# Redesigning a minibinder for a CopG-family protein

The target was a ribbon-helix-helix protein of the CopG family, from the Terrabacteria group.

Target sequence: MDRKSQAPVSTRYPSDTLKRLDRRARTEGHSRSMLIQRYVAEGIEMDEHPGIVFRSGPAGRRPGLVSGADVWEVVAVHRSFDDIERTADWLDQSASAIEAALRYYEAHRAEIDEWIQRNEEAAEAAERVARAQQAAS

Starting minibinder: MEYISISEAIEELTPLLKALKSKGPNESVEEAARKLKRALRWLERQASRESEKYVNSHPFRIYLPDVVQALQ

Predicted structure:
């Protein structure tokens, strides 16, 4: 449906804000415009999903719990246990944190499913390598 | 889902944690080690709380790529 970008929106910022944004853009290897778009979108998501934050890592920018678990990790573990309390126990999180991650998932299924799929493929590859090395020894 | 005995899971995870601890400090090694320590504590709780001898192994495999990468 959407997709087509709309007309640009102009916004002014205090000069200190722009300096801090430019410093972070250089550190992370991103443009100013990309960081503005990211921070605005994430700010809206965090207001709509209390308890969810966004973190960068080698595989990319991802949503997670303030206390450390990623949303995709919570969803994947919850699929194994099919029980919020067992998931919370496994991850050393509160049940309310697990529920927040699951609500974020309901609104962002495709995004989180892709993270889970990448992990499943990596885990299968890692297991095959380990088994092959064990058999060769 | 594949099930594994509690003692087998401990036997598989313990050497990985020891290997991570021998790598010296860096962020990825410490994060993988925290995940394995949490998993081992969880296994010990299951063994002490219930007579259940088998557990779902899928949650342990979720961490395997991170552990393998940190050991490289």
């Amino acid at each position: 449906m959407d997709r087509k970008s709309q007309a640009p929106v102009s916004t002014r910022y205090p000069s200190d804000t722009l300096k801090r944004l430019d410093r972070r853009a250089r550190t992370e290897g991103h443009s100013r415009s990309m960081l503005i778009q990211r921070y605005v979108a994430e700010g809206i998501e965090m207001d709509e999903h209390p308890g969810i934050v966004f973190r960068s890592g080698p595989a990319g920018r991802r949503p997670g719990l303030v206390s450390g678990a990623d949303v995709w990790e919570v969803v994947a573990v919850h699929r194994s246990f099919d029980d919020i309390e067992r998931t919370a126990d496994w991850l050393d999180q509160s049940a309310s944190a697990i529920e927040a991650a699951l609500r974020y998932y309901e609104a962002h299924r495709a995004e989180i499913d892709e993270w889970i799929q990448r992990n499943e493929e990596a885990a299968e590859a890692a297991e095959r390598v380990a088994r092959a090395q064990q058999a060769a020894s | 889902m594949e099930y594994i005995s509690i003692s087998e899971a401990i036997e598989e995870l313990t050497p990985l944690l020891k290997a991570l601890k021998s790598k010296g400090p860096n962020e990825s090694v410490e994060e993988a080690a925290r995940k394995l320590k949490r998993a081992l504590r969880w296994l010990e709780r299951q063994a002490s709380r219930e007579s259940e001898k088998y557990v779902n192994s899928h949650p342990f495999r979720i961490y395997l790529p991170d552990v393998v990468q940190a050991l490289q």

Every structure and outcome here was computed, so the verdicts describe predicted interface quality and were never tested in an experiment.

## Variant 1: Pro65→Gly

Changing Pro65→Gly in the binder's third helix gave a poorer predicted binder than the start. Proline's ring had rested against the target's Ala122 and Ala123, which glycine, lacking a side chain, only grazed. The binder's Tyr63 also lost its hold on target Trp90, and binder Glu31 gained a salt bridge to target Arg62 but approached the like-charged Asp70. Any of these shifts may have mattered in this setting. The start remained the working design.

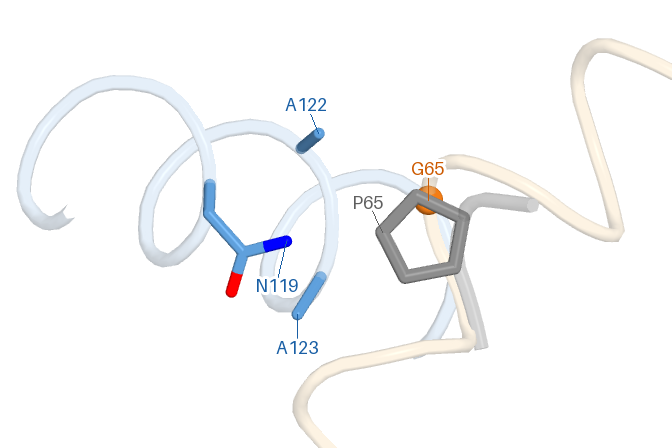
Pro65→Gly beside target Asn119, Ala122 and Ala123, with the old side chain gray, the new one orange and the target's residues blue. Throughout, dashed lines are the polar contacts of just the one model drawn; the discussion ignores those that don't recur across predictions.

## Variant 2: Asp66→Ile

Asp66→Ile, also in the third helix, scored above the start. Neither side chain touched the target consistently, so any effect was probably indirect. Salt bridges appeared from binder Lys35 to target Glu73 and from binder Arg61 to target Glu120, while hydrogen bonds to the target's Ser80 backbone and Trp90 disappeared. Removing a negative charge may suit this acidic target surface. This became the working design.

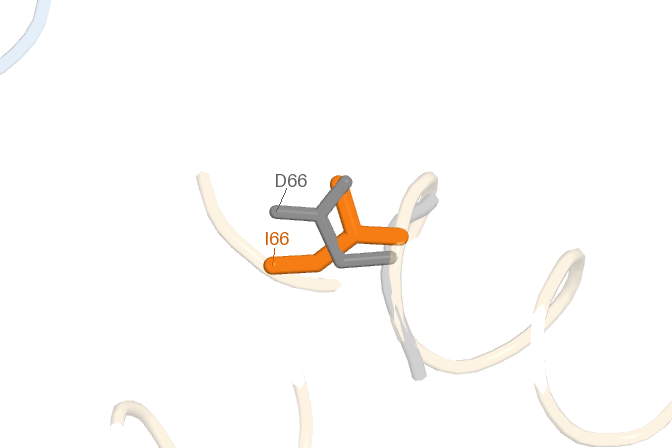
Asp66→Ile, with no target residue near enough to be drawn.

## Variant 3: Arg38→Gln and Tyr63→His

With Arg38→Gln and Tyr63→His, predicted binding was far worse than for the working design. Arg38, in the binder's second helix, had formed a salt bridge with target Glu73 and lain against Leu91 and Asp92. Neutral glutamine kept only the Leu91 contact. At binder position 63, histidine preserved the hydrogen bond to Glu73, but its smaller ring no longer met target Trp90. Either loss could explain the drop, and both changes were discarded.

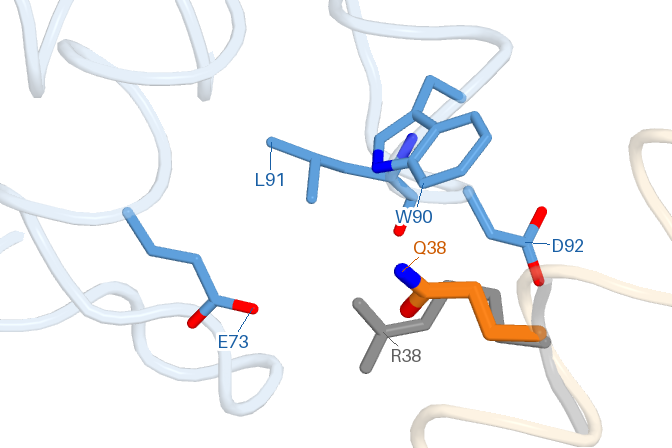
Arg38→Gln near target Glu73, Trp90, Leu91 and Asp92.

## Variant 4: Val68→Tyr

The variant carrying Val68→Tyr scored below the working design. Both residues sat against target Ala126, so the large ring found no new partner. Farther away, binder Arg38, Arg45 and Arg61 lost contacts with target Asp92, the Asp89 backbone and Glu120, respectively. The extra bulk may have nudged the binder out of position, and valine stayed.

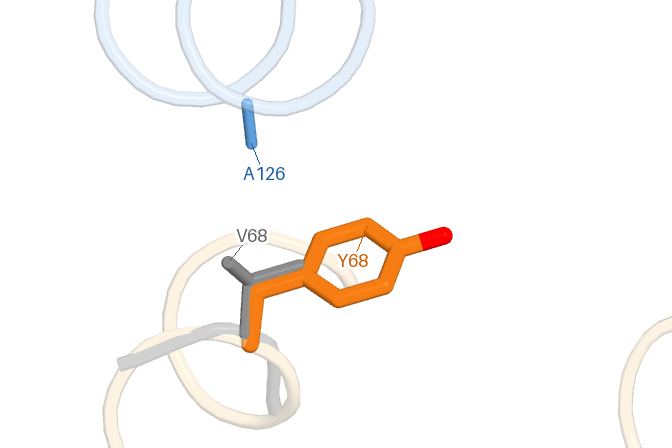
Val68→Tyr next to target Ala126.

## Variant 5: Arg38→Trp and Phe60→Tyr

Combining Arg38→Trp with Phe60→Tyr produced a much poorer predicted binder. Tryptophan could not replace the salt bridge to target Glu73 and only brushed Trp90, Leu91 and Asp92. Tyrosine lay against Trp90 as phenylalanine had, while the binder's Tyr63 lost its hydrogen bond to Glu73. Both replacements of Arg38 had now accompanied large drops, suggesting that its charge mattered, though neither was tested alone. The pair was dropped.

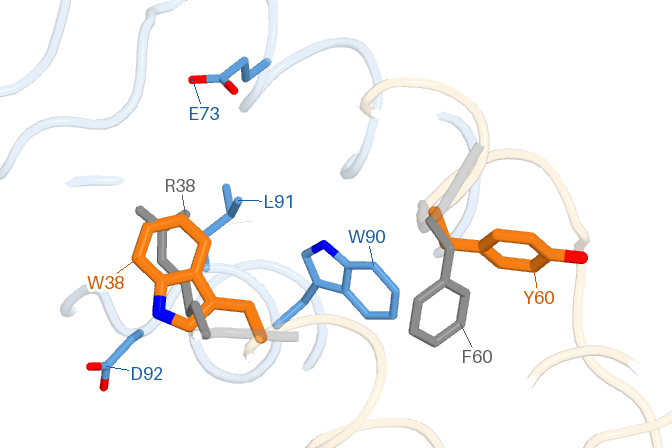
Arg38→Trp and Phe60→Tyr with target Glu73, Trp90, Leu91 and Asp92.

## Variant 6: Gln46→Tyr, Tyr63→Arg and Leu64→Phe

Together, Gln46→Tyr, Tyr63→Arg and Leu64→Phe scored far below the working design. The binder could not be placed reliably, leaving only the old contacts to interpret. Its Gln46 had hardly reached target Asp89, but Tyr63 had linked target Glu73 and Trp90, and Leu64 had fitted against Ala126 and Glu127. Disturbing those two well-connected residues seems the likelier cause. Nothing was carried forward.

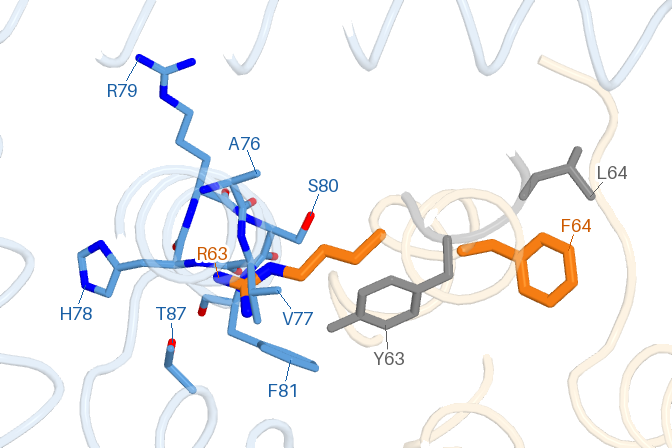
Tyr63→Arg and Leu64→Phe laid onto the earlier design's pose, with target residues Ala76 through Phe81 and Thr87.

## Variant 7: Arg45→Gln, Arg61→Ile and Pro65→Val

Arg45→Gln, Arg61→Ile and Pro65→Val made a variant predicted to bind far worse, with no dependable position on the target. Binder Arg45 had paired with target Asp89, and binder Arg61 with Glu120 and Glu127. Neutral replacements cannot form such salt bridges, and branched valine may have fitted poorly against the target's Ala122 and Ala123. No single change could be blamed, and all were set aside.

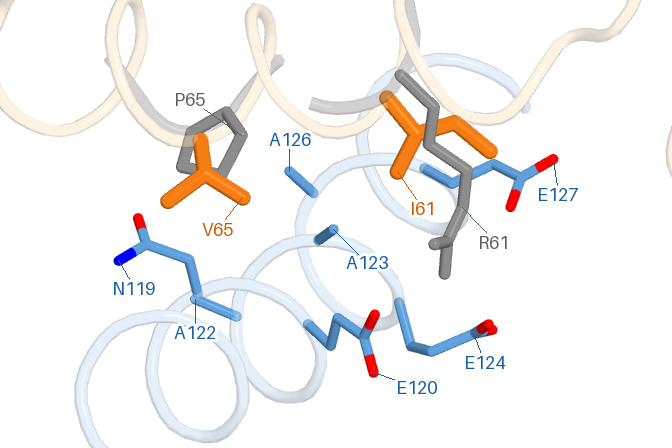
Arg61→Ile and Pro65→Val near target Asn119, Glu120, Ala122, Ala123 and Glu127.

## Variant 8: Phe60→Arg and Pro65→Ala

Pairing Phe60→Arg with Pro65→Ala gave a far poorer predicted binder. Alanine retained proline's contacts with target Ala122 and Ala123, but arginine abandoned Trp90, where phenylalanine had sat. Binder Ala39 also left Trp90, and binder Leu64 left target Ala126 and Glu127. A charged residue beside the tryptophan may have unsettled the wider fit. The working design stood.

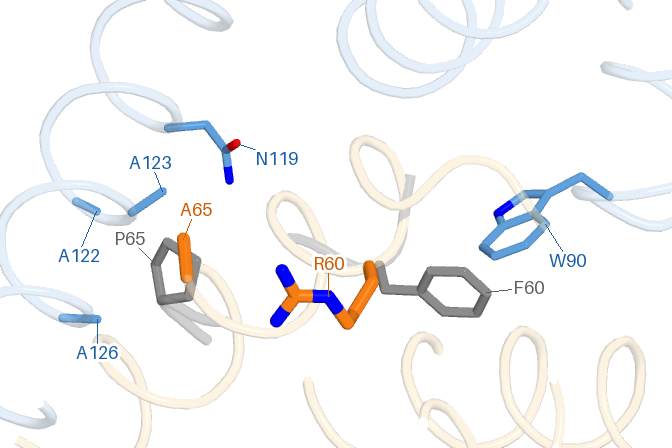
Phe60→Arg and Pro65→Ala with target Trp90, Asn119, Ala122, Ala123 and Ala126.

## Variant 9: Ile62→Val, Tyr63→Lys and Leu64→Asn

The neighboring changes Ile62→Val, Tyr63→Lys and Leu64→Asn scored far below the working design, and the binder's placement became uncertain. Its Ile62 had nestled against target Trp72, Ala76 and Val77. Shortening it while removing the ring at 63 and making 64 polar probably stripped too much nonpolar surface from the third helix. None was kept.

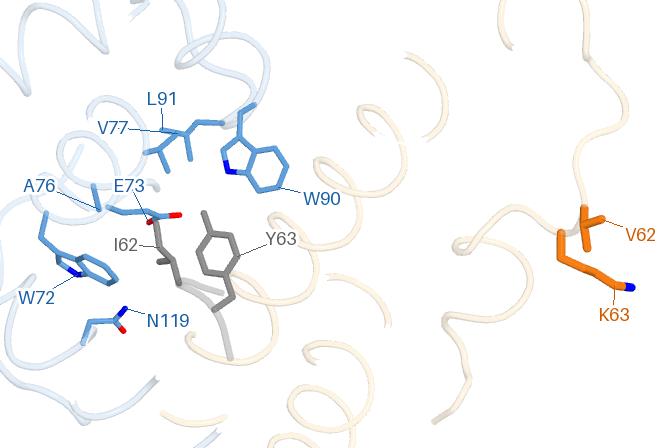
Ile62→Val and Tyr63→Lys laid onto the earlier design's pose, near target Trp72, Glu73, Ala76, Val77 and Trp90.

## Variant 10: Leu64→Gln

On its own, Leu64→Gln was predicted to bind far worse. Leucine had covered target Ala126 and Glu127, whereas glutamine merely skimmed Ala123 and Glu127, and binder Arg61 lost its salt bridge to Glu120. A polar amide is likely a poor match for this alanine-rich helix face. Leucine was retained, and its replacement may also have contributed in variants 6 and 9.

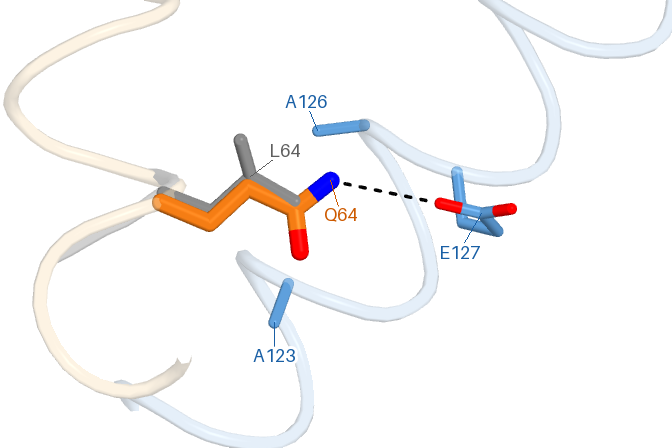
Leu64→Gln facing target Ala123, Ala126 and Glu127.

## Variant 11: Gln46→Asn, His58→Thr and Pro59→Val

Gln46→Asn, His58→Thr and Pro59→Val left predicted binding about level. Asparagine made no lasting contact, and threonine gave up histidine's hydrogen bond to target Ser80. Valine also left Ser80, but stayed against target Phe81 and Trp90 and added a backbone hydrogen bond to the latter. Gains and losses may have cancelled, and the working design was unchanged.

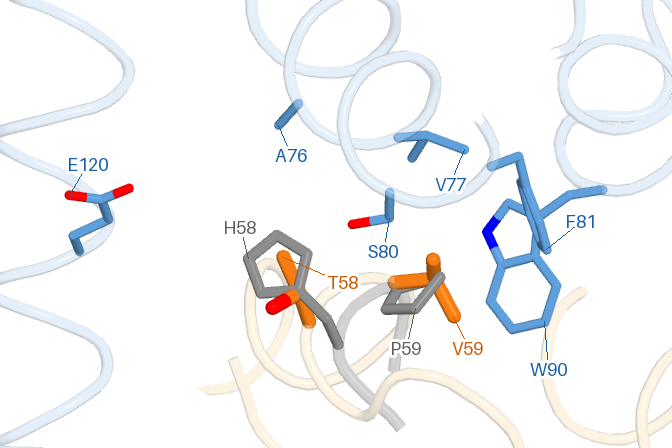
His58→Thr and Pro59→Val around target Val77, Ser80, Phe81 and Trp90.

## Variant 12: Arg45→Lys, Tyr63→Lys and Leu64→Tyr

A much poorer predicted binder came from Arg45→Lys, Tyr63→Lys and Leu64→Tyr, with no trustworthy arrangement of the two chains. Lysine at 45 kept the charge that had paired with target Asp89. Lysine at 63, however, had no ring to offer target Trp90, and tyrosine was bulkier and more polar than the leucine facing target Ala126. The set was rejected.

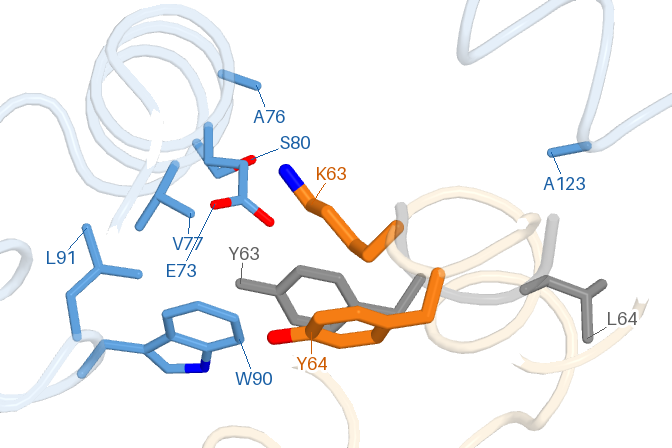
Tyr63→Lys and Leu64→Tyr with target Glu73, Ala76, Val77, Trp90 and Ala123.

## Variant 13: Gln46→Val and Phe60→Leu

With Gln46→Val and Phe60→Leu, the design scored below the working one. Valine lost only a faint touch on target Asp89, and leucine still met target Trp90, so the contacts do not clearly explain the decline. Neither change was adopted.

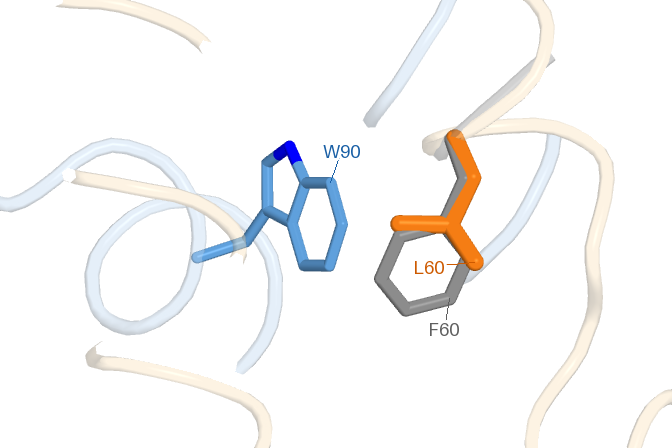
Phe60→Leu beside target Trp90.

## Variant 14: Asn56→Pro and Pro59→Leu

Asn56→Pro with Pro59→Leu yielded a better predicted binder. Proline, just before the third helix, settled against target Ser80, which asparagine had only grazed. Leucine left Ser80 but kept target Phe81 and Trp90, and binder His58 gained contact with target Ala76. Better nonpolar packing may have outweighed the loss of binder Arg45's hydrogen bond to the target's Asp89 backbone. Both changes entered the working design, their separate contributions unknown.

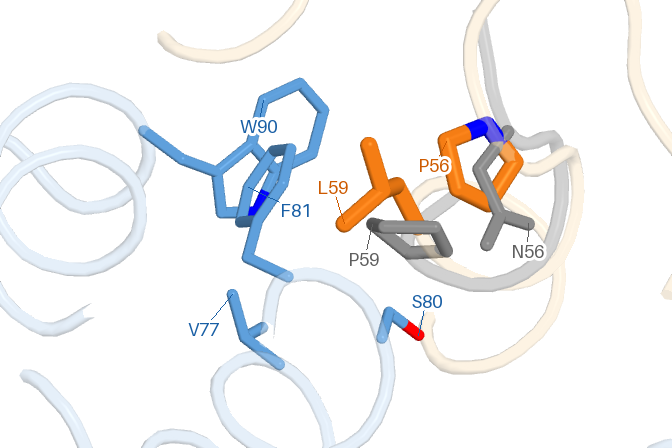
Asn56→Pro and Pro59→Leu near target Val77, Ser80, Phe81 and Trp90.

## Variant 15: Ser28→Asp

Ser28→Asp scored about the same as the new working design. Serine, early in the second helix, had no regular partner, and aspartate only just reached Pro58 in a target loop. The position appeared peripheral, and serine stayed.

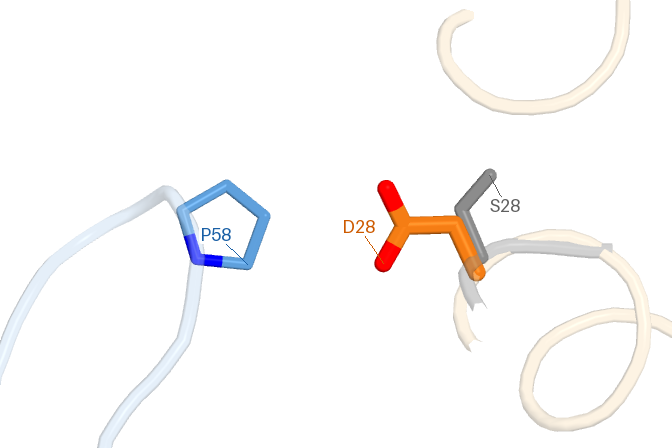
Ser28→Asp near target Pro58.

## Variant 16: Ala19→Arg, Arg61→Leu and Pro65→Gly

The combination of Ala19→Arg, Arg61→Leu and Pro65→Gly was predicted to bind better. Position 19, in the first helix, stayed clear of the target. Leucine lay against target Glu127 without arginine's salt bridge, and glycine lightly touched target Asn119, Ala122 and Ala123.

Elsewhere, binder Lys35 paired with target Asp70, Leu43 reached target Trp90, and Pro56 reached target Phe81. Binder His58, Phe60 and Ile62 lost contact with target Ala76, Trp90 and Trp72, respectively. The binder seems to have resettled, and since Pro65→Gly alone had scored lower in variant 1, its effect may depend on the surrounding sequence. All three changes were kept.

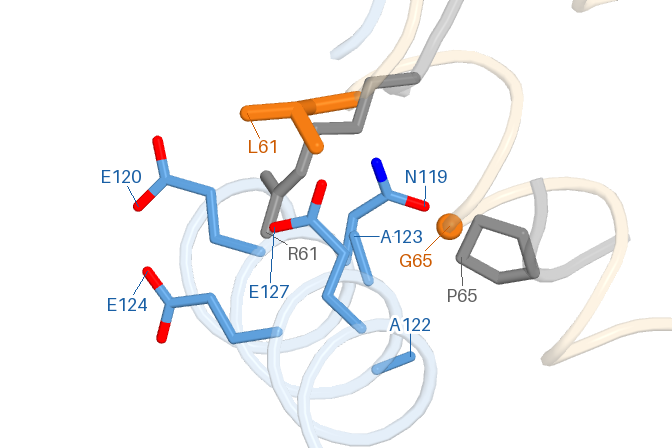
Arg61→Leu and Pro65→Gly facing target Asn119, Glu120, Ala122, Ala123 and Glu127.

## The final design

Variant 16 was the best overall, a far better predicted binder than the start, with a confidently modelled interface. It carried Ala19→Arg, Asn56→Pro, Pro59→Leu, Arg61→Leu, Pro65→Gly and Asp66→Ile. By this stage, binder Ile66 lay against target Trp72 and made a backbone hydrogen bond to Asn119.

Final sequence: MEYISISEAIEELTPLLKRLKSKGPNESVEEAARKLKRALRWLERQASRESEKYVPSHLFLIYLGIVVQALQ

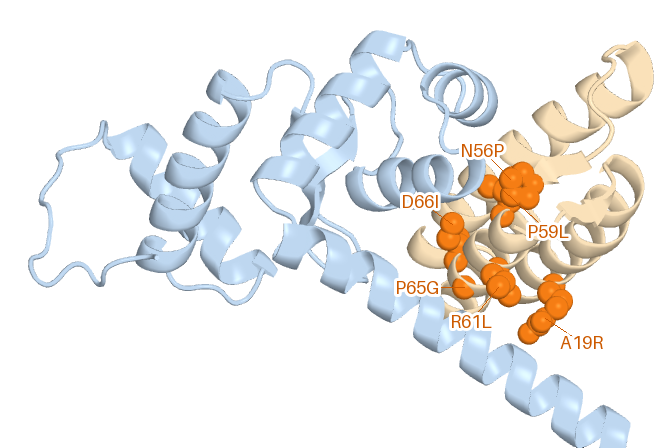
The final complex, with the target pale blue, the binder pale orange and the side chains that differ from the start as orange spheres.

## What this target wants

The predictions favor broad nonpolar coverage of target Trp90, supplied by binder Ala39, Trp42, Leu43, Leu59 and Tyr63. Binder Pro56, Leu59, Ile62 and Ile66 extend that coverage over the target's Trp72, Ala76, Val77, Ser80 and Phe81. Against the target's Ala122, Ala123 and Ala126, they favor aliphatic side chains such as Leu64 and Val68.

Positive charge appears useful at binder positions 35 and 38, facing target Asp70 and Glu73, whereas the salt bridge from position 61 was dispensable in the final combination.

The predictions argue most directly against glutamine at binder position 64 and tyrosine at 68. They also discourage replacing Arg38, Phe60 or Tyr63, although those residues were only ever changed alongside others.